Scientist: The surface this binder covers is a patch where a helix meets neighbouring strands, mixing acidic side chains with greasy ones. It belongs to an acylphosphatase from a Flavobacteriales bacterium, and the binder is a nanobody. Both chains are numbered sequentially from the first residue shown.
Target sequence: MKKYPKQLNIRIFGKVQGVWFRKSVKEQALRIGITGIVMNEPDGSVFIVAKGTEAQLDEFISYCSKGPELAEVKNIHIEEEEVKSFDGFQIIRD
Starting nanobody sequence: QVQLQESGGGSVQAGGSLTLSCAASGYGFRFYIMGWFRQAPGKENEGVAAISVFGSITTYADSVKGRFTISRDNAKDTVYLRMNSLKPEDTAIYYCASGNVGILNPGLVDYWGQGTQVTVSS

Backbone model:
């Protein structure tokens, strides 16, 4: 009951593209147990769909607030969404 | 629009305890990191404690570790600061704060409360 997963849409703003952000996010998601996706958006932001328990999501969001060494995270916007199924954690490239 | 309203401040003898509450309304609490800052007269605003979105990660200033405990109740949109073993040095106006990146830095706070006075007498 209290431990079932939640799904969040997470939008990350700042110097977050071209700095290995998506690769680092995938590595952390797999380590923590988060499933979902990460992709770059045309407006320069990084978009993530993340599914996990509240504890997993807290740890994941804490990482995303820092990002990898070259990133400069300025803002994060989070919305909750209906839980869906994902095959691991994938980088989506267009 | 987020409004943060602190309560629970007051005067207490050194060694005593107080619990501050911060009730949030509007669109700013549910997916925000919450925290407490304080400002003593003539001093800079300093971060005291922060708590992650779902409450599983807490961070404290070294000066309050082991004495203060931050917690949150997301069903009530409320964050708490339980302050034990209070010292005269803890005298300050305490502010509730919300943000979504690194809240112990006041430059990263999105919303501030109005403040509540805590006075610790020897």
């Amino acid at each position: 009951m209290k431990k079932y997963p939640k799904q969040l849409n997470i939008r990350i703003f700042g110097k977050v593209q071209g700095v290995w952000f998506r690769k680092s996010v995938k590595e952390q998601a797999l380590r923590i147990g988060i499933t979902g996706i990460v992709m770059n958006e045309p407006d320069g932001s990084v978009f993530i769909v993340a599914k996990g328990t509240e504890a997993q999501l807290d740890e994941f969001i804490s990482y995303c607030s820092k990002g990898p060494e070259l990133a400069e995270v300025k803002n994060i916007h989070i919305e909750e969404e209906e839980v869906k199924s994902f095959d691991g954690f994938q980088i989506i490239r267009d | 629009q987020v409004q943060l309203q602190e309560s629970g401040g007051g005067s207490v003898q050194a060694g005593g305890s107080l619990t501050l509450s911060c009730a949030a309304s509007g669109y700013g609490f549910r997916f925000y990191i919450m925290g407490w800052f304080r400002q003593a007269p003539g001093k800079e605003n300093e971060g005291v404690a922060a708590i992650s979105v779902f409450g599983s990660i807490t961070t404290y200033a070294d000066s309050v570790k082991g004495r203060f405990t931050i917690s949150r109740d997301n069903a009530k949109d409320t964050v708490y600061l339980r302050m034990n073993s209070l010292k005269p040095e803890d005298t300050a106006i305490y502010y509730c704060a919300s943000g979504n990146v690194g809240i112990l830095n006041p430059g990263l706070v999105d919303y501030w409360g109005q403040g509540t006075q805590v006075t610790v007498s020897s």
What holds the two together?

Colleague: Structures and binding effects here are all computed predictions, not measurements. In the model, binder residues S52 to I57 in CDR2 all touch the target's helix residue D58. F54 also packs on K6, L8, E54 and L57. In CDR1, F31 packs on strand residues L8, I78, E79 and E80. In CDR3, N100 hydrogen-bonds to N75 and to the backbone of I76, while V101 packs on V73.

Scientist: Take F31R in CDR1, I57S in CDR2 and G102R in CDR3 together. F31 and I57 pack on the target; G102 has no steady contact.

Colleague: That mutant ranks far worse, so the parent stays. The model finds no reliable placement for it, so its new contacts are unknown. One plausible factor is that a charged arginine is a poor replacement for a greasy ring beside L8 and I78, though three substitutions changed at once.

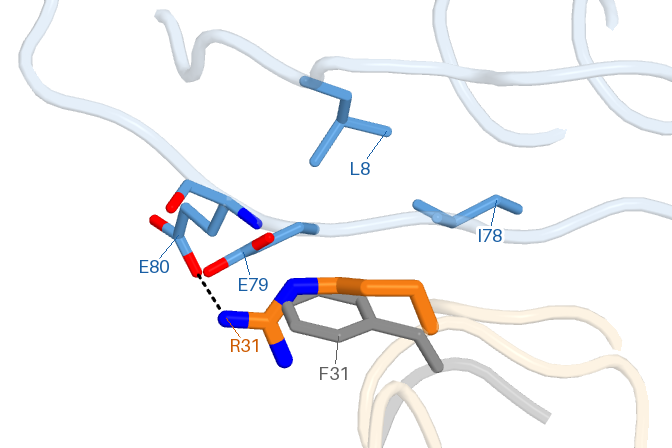
Close-up of F31R, with the old side chain gray, the new one orange, and target residues L8, I78, E79 and E80 blue. Only one of the repeated predictions is pictured each time, with dashes for its possible hydrogen bonds; only those that persist from model to model count as bonds in the text.

Scientist: What about F54Y in CDR2 with N100Y in CDR3?

Colleague: Predicted binding is weaker, and the parent is kept. Y54 keeps every contact F54 had, including its backbone hydrogen bond to D58. Y100 still packs on I76 but loses the hydrogen bonds to N75 and the I76 backbone, and F31 lets go of L8. The contacts don't settle which change matters most.

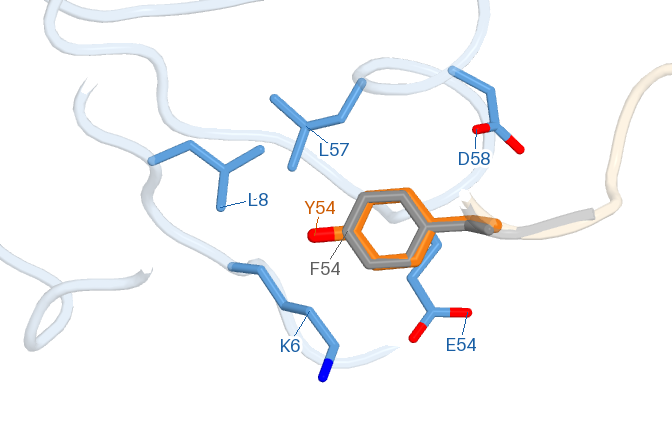
Close-up of F54Y beside target residues K6, L8, E54, L57 and D58.

Scientist: Now S52Y and F54N, both in CDR2. S52 hydrogen-bonds to D58, and F54 has the broad packing you described.

Colleague: The modelled interaction gets much weaker; the parent is unchanged. No dependable pose emerges. Asparagine is smaller and more polar than phenylalanine, so it probably cannot replace that packing, but S52Y may contribute too.

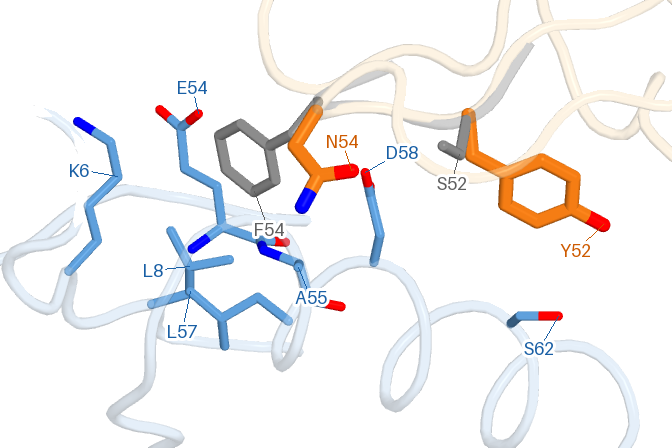
S52Y and F54N laid onto the parent's pose, with target residues K6, L8, E54, A55, L57, D58 and S62.

Scientist: And G55Y with I57N? G55 offers D58 a backbone hydrogen bond, and I57 packs on that same residue.

Colleague: This mutant is predicted to bind far more weakly, so neither substitution is carried forward. Its binding mode is too uncertain to read. Tyrosine puts a large side chain where glycine has none, which may crowd the helix; the pair doesn't separate that from the loss of I57.

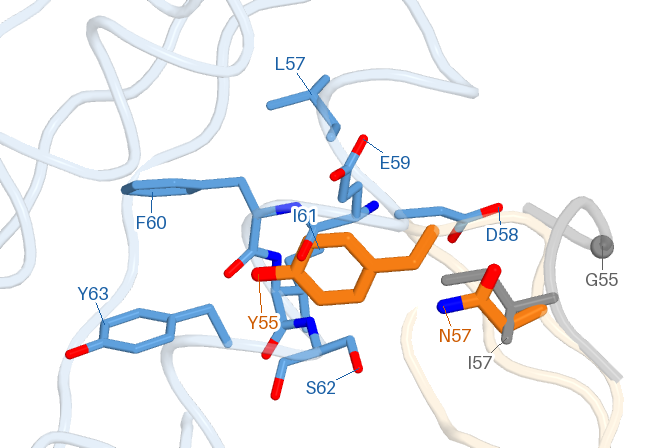
G55Y and I57N laid onto the parent's pose, with target residues L57, D58, E59, F60, I61, S62 and Y63.

Scientist: Try one substitution per loop: Y27R in CDR1, G55L in CDR2, N100H in CDR3. Y27 only grazes H77 and E79.

Colleague: A large drop in affinity is expected, and the parent stands. The model cannot place this mutant with confidence. Leucine, like tyrosine, adds bulk at G55, a possible cause, but histidine also replaces the hydrogen-bonding N100, so the blame is shared.

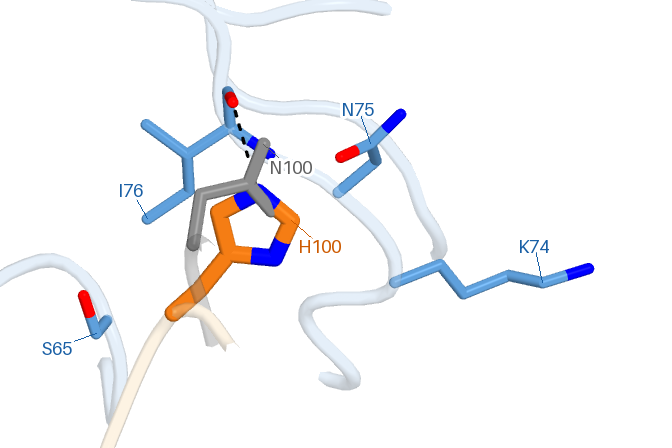
Close-up of N100H near target residues S65, K74, N75 and I76.

Scientist: Next, S52K, F54Y and S56A, all in CDR2. Both serines hydrogen-bond to D58, and S56 also packs on A55.

Colleague: It ranks far worse, leaving the parent in place. There is no trustworthy pose. Alanine lacks the hydroxyl that lets S56's side chain hydrogen-bond, a likely cost. Lysine's positive charge near D58 doesn't rescue the combination.

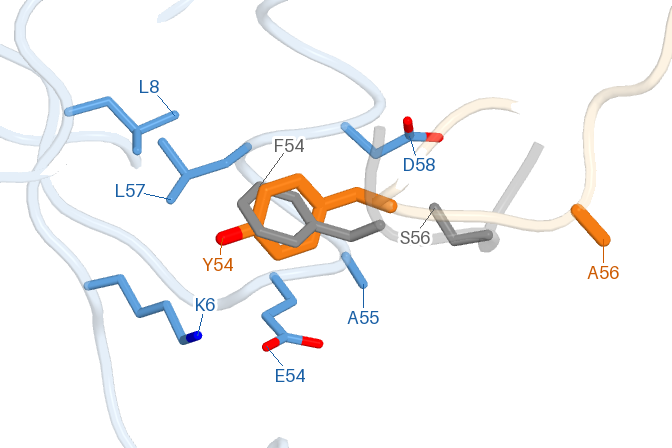
Close-up of F54Y and S56A with target residues K6, L8, E54, A55, L57 and D58.

Scientist: How about histidine at three places: R30H in CDR1, F54H in CDR2 and V101H in CDR3? R30 has no steady contact, while V101 packs on V73.

Colleague: The prediction is much weaker binding, and the parent doesn't change. The interface can't be modelled confidently. Histidine is more polar than either phenylalanine or valine, so it may suit those packing positions poorly; the two effects can't be separated.

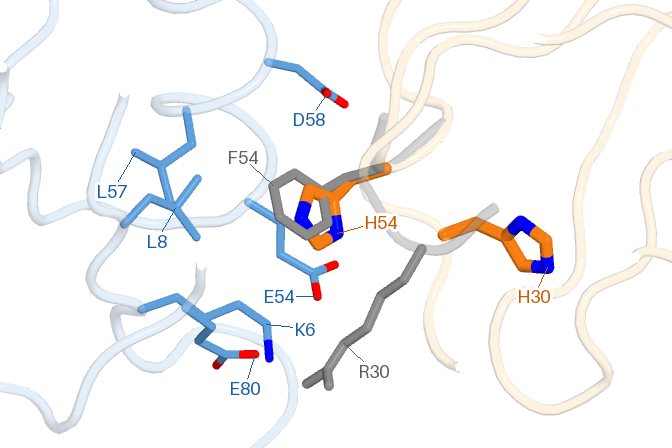
R30H and F54H laid onto the parent's pose, with target residues K6, L8, E54, L57, D58 and E80.

Scientist: Consider two milder swaps, R30K in CDR1 and I103L in CDR3. Neither original residue has a steady contact.

Colleague: This mutant is predicted to bind more tightly and becomes the parent, carrying K30 and L103. Neither new side chain gains a steady contact, so the contacts don't explain the improvement. The swaps do preserve positive charge at 30 and greasy character at 103.

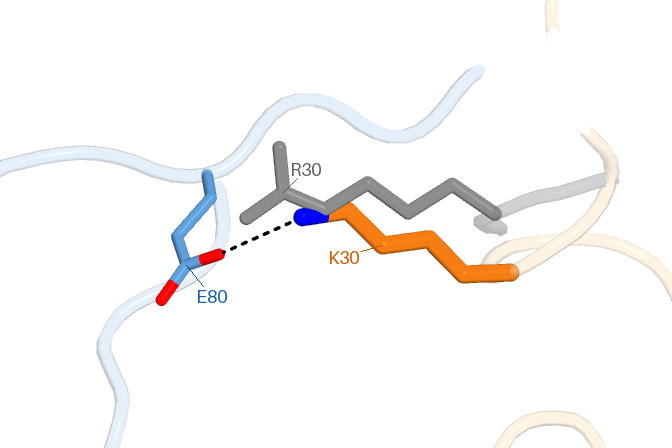
Close-up of R30K near target residue E80.

Scientist: On that parent, V53A in CDR2 and N100W in CDR3. V53 now packs on I61 as well as making its backbone hydrogen bond to D58.

Colleague: Predicted binding is far weaker, so K30 and L103 remain the only changes carried. A53 keeps the backbone bond but loses I61. W100 loses N75, keeps its bond to the I76 backbone, and adds I78 packing and a backbone hydrogen bond to S65. Those gains make the size of the drop hard to explain.

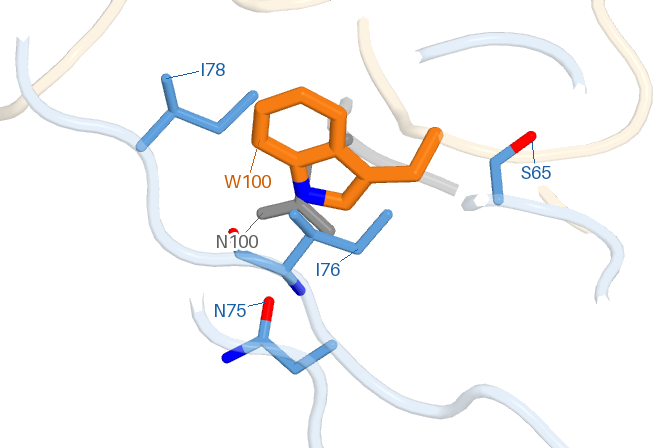
Close-up of N100W with target residues S65, N75, I76 and I78.

Scientist: What do F31W, V53T and F54A do together?

Colleague: They are expected to reduce affinity greatly, and the parent holds. The pose is unreliable, so nothing can be said about new contacts. Alanine removes the ring of F54, which probably sacrifices much of its packing, but F31W and V53T remain possible contributors.

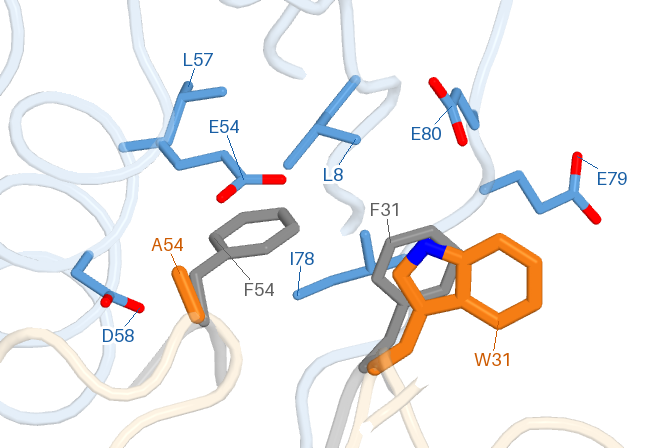
F31W and F54A laid onto the parent's pose, with target residues L8, E54, L57, D58, I78, E79 and E80.

Scientist: Then F31L, S56A and V101N, one in each loop. V101 packs on V73 and N75 in this parent.

Colleague: The mutant ranks worse, and the parent stays. L31 gains a backbone hydrogen bond with I78 but packs only there, losing L8, E79 and E80. A56 keeps its backbone bond to D58 without the side-chain one, and N101 merely grazes S65 and V73. Reduced packing is a reasonable explanation, shared across the three.

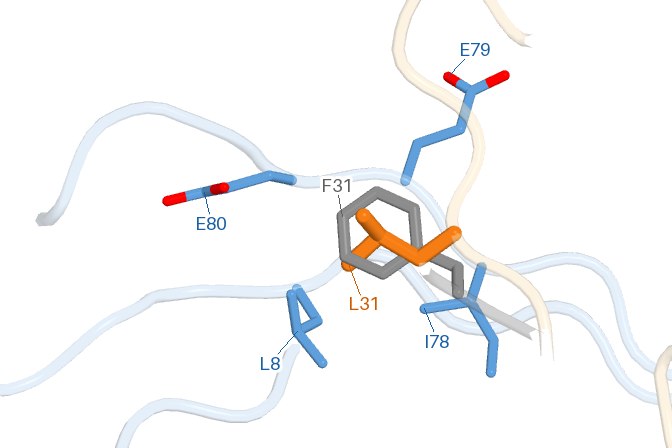
Close-up of F31L with target residues L8, I78, E79 and E80.

Scientist: Now F31V, F54Y and N100I, again one per loop.

Colleague: The modelled interaction gets stronger, so V31, Y54 and I100 join K30 and L103 in the parent. V31 packs on I78 and E80 and gains a backbone hydrogen bond with I78. Y54 loses L8 but adds a hydrogen bond to E80, which its hydroxyl makes possible. I100 has no steady contact, while F29 gains a backbone hydrogen bond with E80 and I33 packs on I61. The new contacts may outweigh N100's lost bonds, but no single substitution earns the credit.

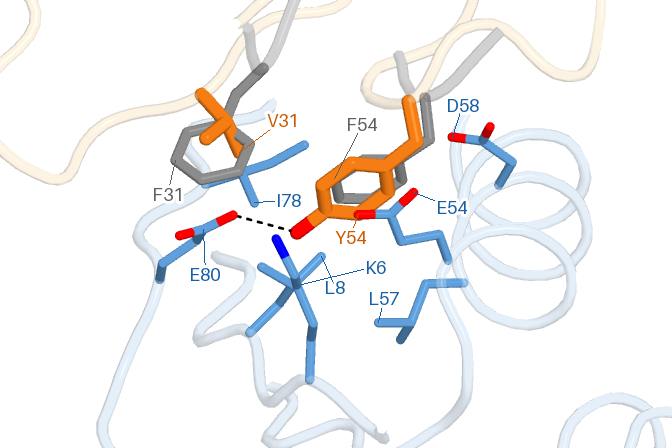
Close-up of F31V and F54Y with target residues K6, L8, E54, L57, D58, I78 and E80.

Scientist: From there, F29I in CDR1, V53L in CDR2 and L108W in CDR3. L108 packs on K74 and N75.

Colleague: It is predicted to bind far more weakly; the parent is retained. L53 gains I61, but I29 loses its bond with E80, and W108 only brushes V73. V31 also loses its I78 bond and E80 packing, and I33 loses I61. The damage spreads across the interface, without revealing which substitution starts it.

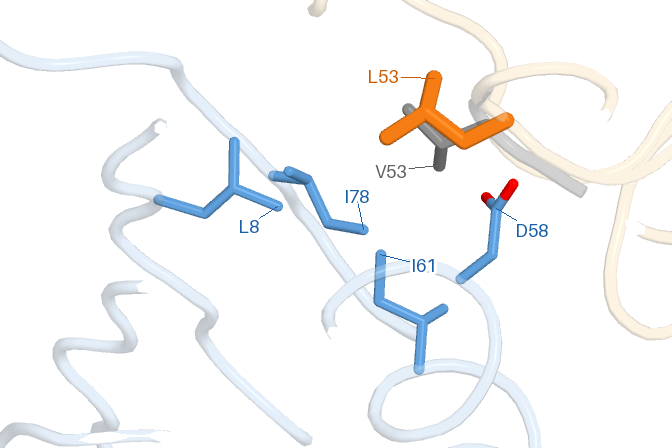
Close-up of V53L with target residues L8, D58, I61 and I78.

Scientist: V53F with Y54R, then, side by side in CDR2?

Colleague: A much weaker interaction is predicted, with no change of parent. The pose isn't dependable. Arginine brings charge but no aromatic ring, so it may be a poor stand-in for Y54; V53F clouds that reading.

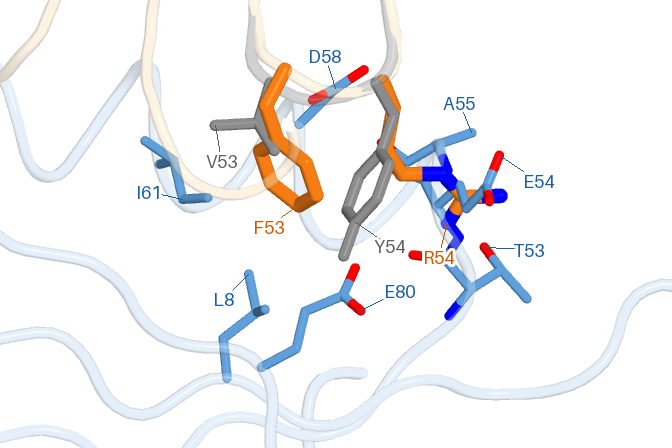
V53F and Y54R laid onto the parent's pose, with target residues L8, T53, E54, A55, D58, I61 and E80.

Scientist: And F29L together with L108W?

Colleague: This ranks worse, though not drastically, and the parent remains. L29 keeps the backbone hydrogen bond with E80. W108 still packs on K74 but loses N75, so the larger tryptophan may fit less well there. F29L isn't cleared of blame.

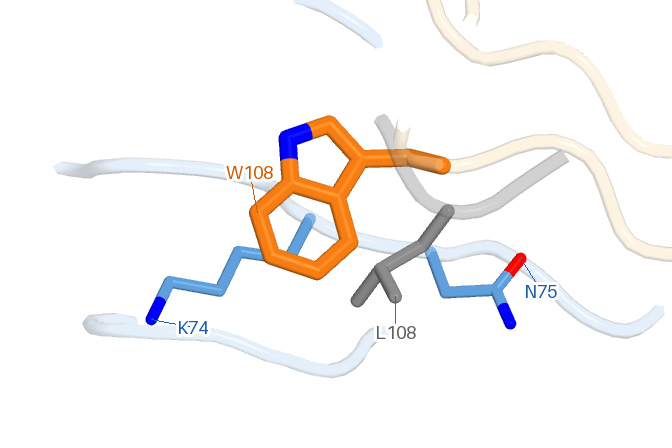
Close-up of L108W with target residues K74 and N75.

Scientist: Would V53H and I57R, both in CDR2, make use of the acidic helix?

Colleague: Affinity is expected to fall sharply, so the parent is untouched. No clear binding mode is found. Arginine's opposite charge to D58 isn't enough to save the pair, and the missing contacts leave the cause open.

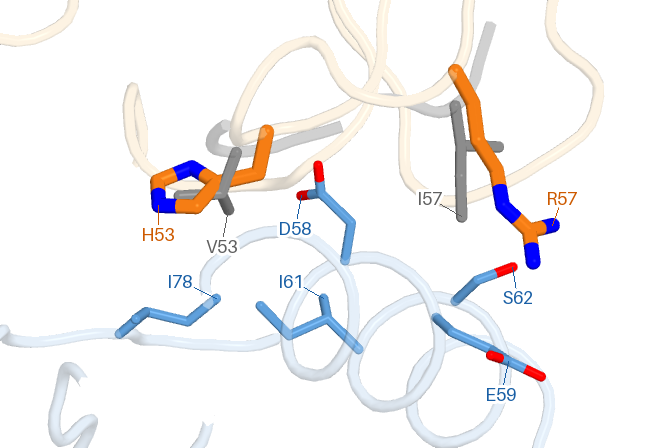
Close-up of V53H and I57R with target residues D58, E59, I61, S62 and I78.

Scientist: What of I33E in CDR1 with Y54K and I57L in CDR2?

Colleague: Predicted binding is far weaker, and all three are dropped. The model offers no credible pose. Glutamate puts a charge where I33 packs on greasy I61, a probable penalty, while lysine also removes the ring at 54.

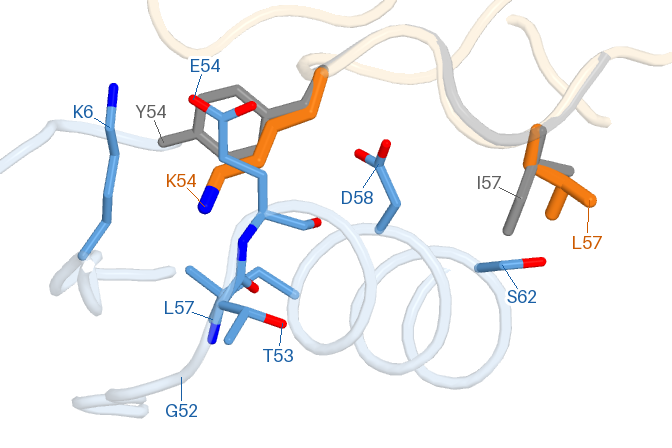
Y54K and I57L laid onto the parent's pose, with target residues K6, G52, T53, E54, L57, D58 and S62.

Scientist: Finally, K30R in CDR1 and Y54F in CDR2. K30 now packs on E79.

Colleague: The mutant ranks far worse, and the parent survives. R30 gains a hydrogen bond to H77 and packs on H77 and E79. F54 regains L8 but cannot make Y54's side-chain bond to E80, and V31 loses its E80 packing. Losing contact with E80 may matter, but the pair doesn't isolate it.

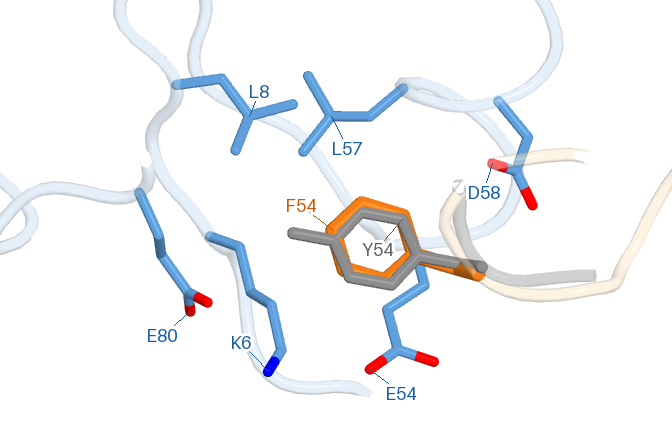
Close-up of Y54F with target residues K6, L8, E54, L57, D58 and E80.

Scientist: So which design ends up best?

Colleague: The parent with R30K, F31V, F54Y, N100I and I103L, which is predicted to bind far more tightly than the start.
Final nanobody sequence: QVQLQESGGGSVQAGGSLTLSCAASGYGFKVYIMGWFRQAPGKENEGVAAISVYGSITTYADSVKGRFTISRDNAKDTVYLRMNSLKPEDTAIYYCASGIVGLLNPGLVDYWGQGTQVTVSS

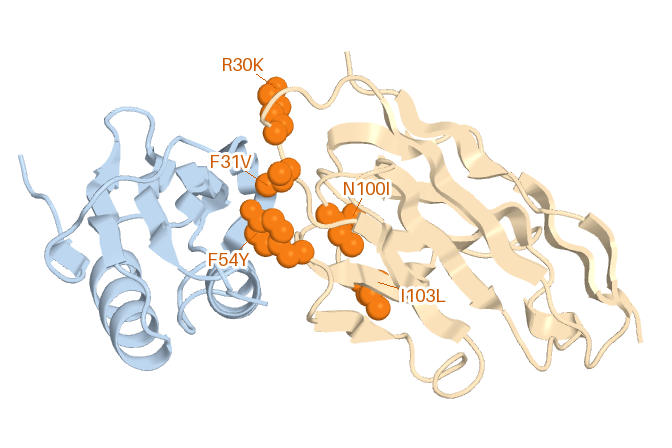
The whole final complex, with the target pale blue, the binder pale orange, and side chains that differ from the start shown as orange spheres.

Scientist: What does this target want from a binder?

Colleague: The predictions favor a CDR2 built around D58: small hydroxyl side chains at S52 and S56, glycine at 55, and greasy V53 and I57. Position 54 favors an aromatic ring, with tyrosine in the best design also reaching E80. In CDR1, they favor compact, greasy V31 against I78 and E80, and I33 against I61. In CDR3, V101 and L108 supply packing, and D110, never varied, hydrogen-bonds to N75. N100's hydrogen bonds seem dispensable in the right combination, since I100 is in the best design.

Be wary of bulk at G55, of polar or charged replacements at 31, 33, 54 and 57, and of assuming that positive charge near D58 must help. Every mutant combined substitutions, so these are leanings, not isolated effects.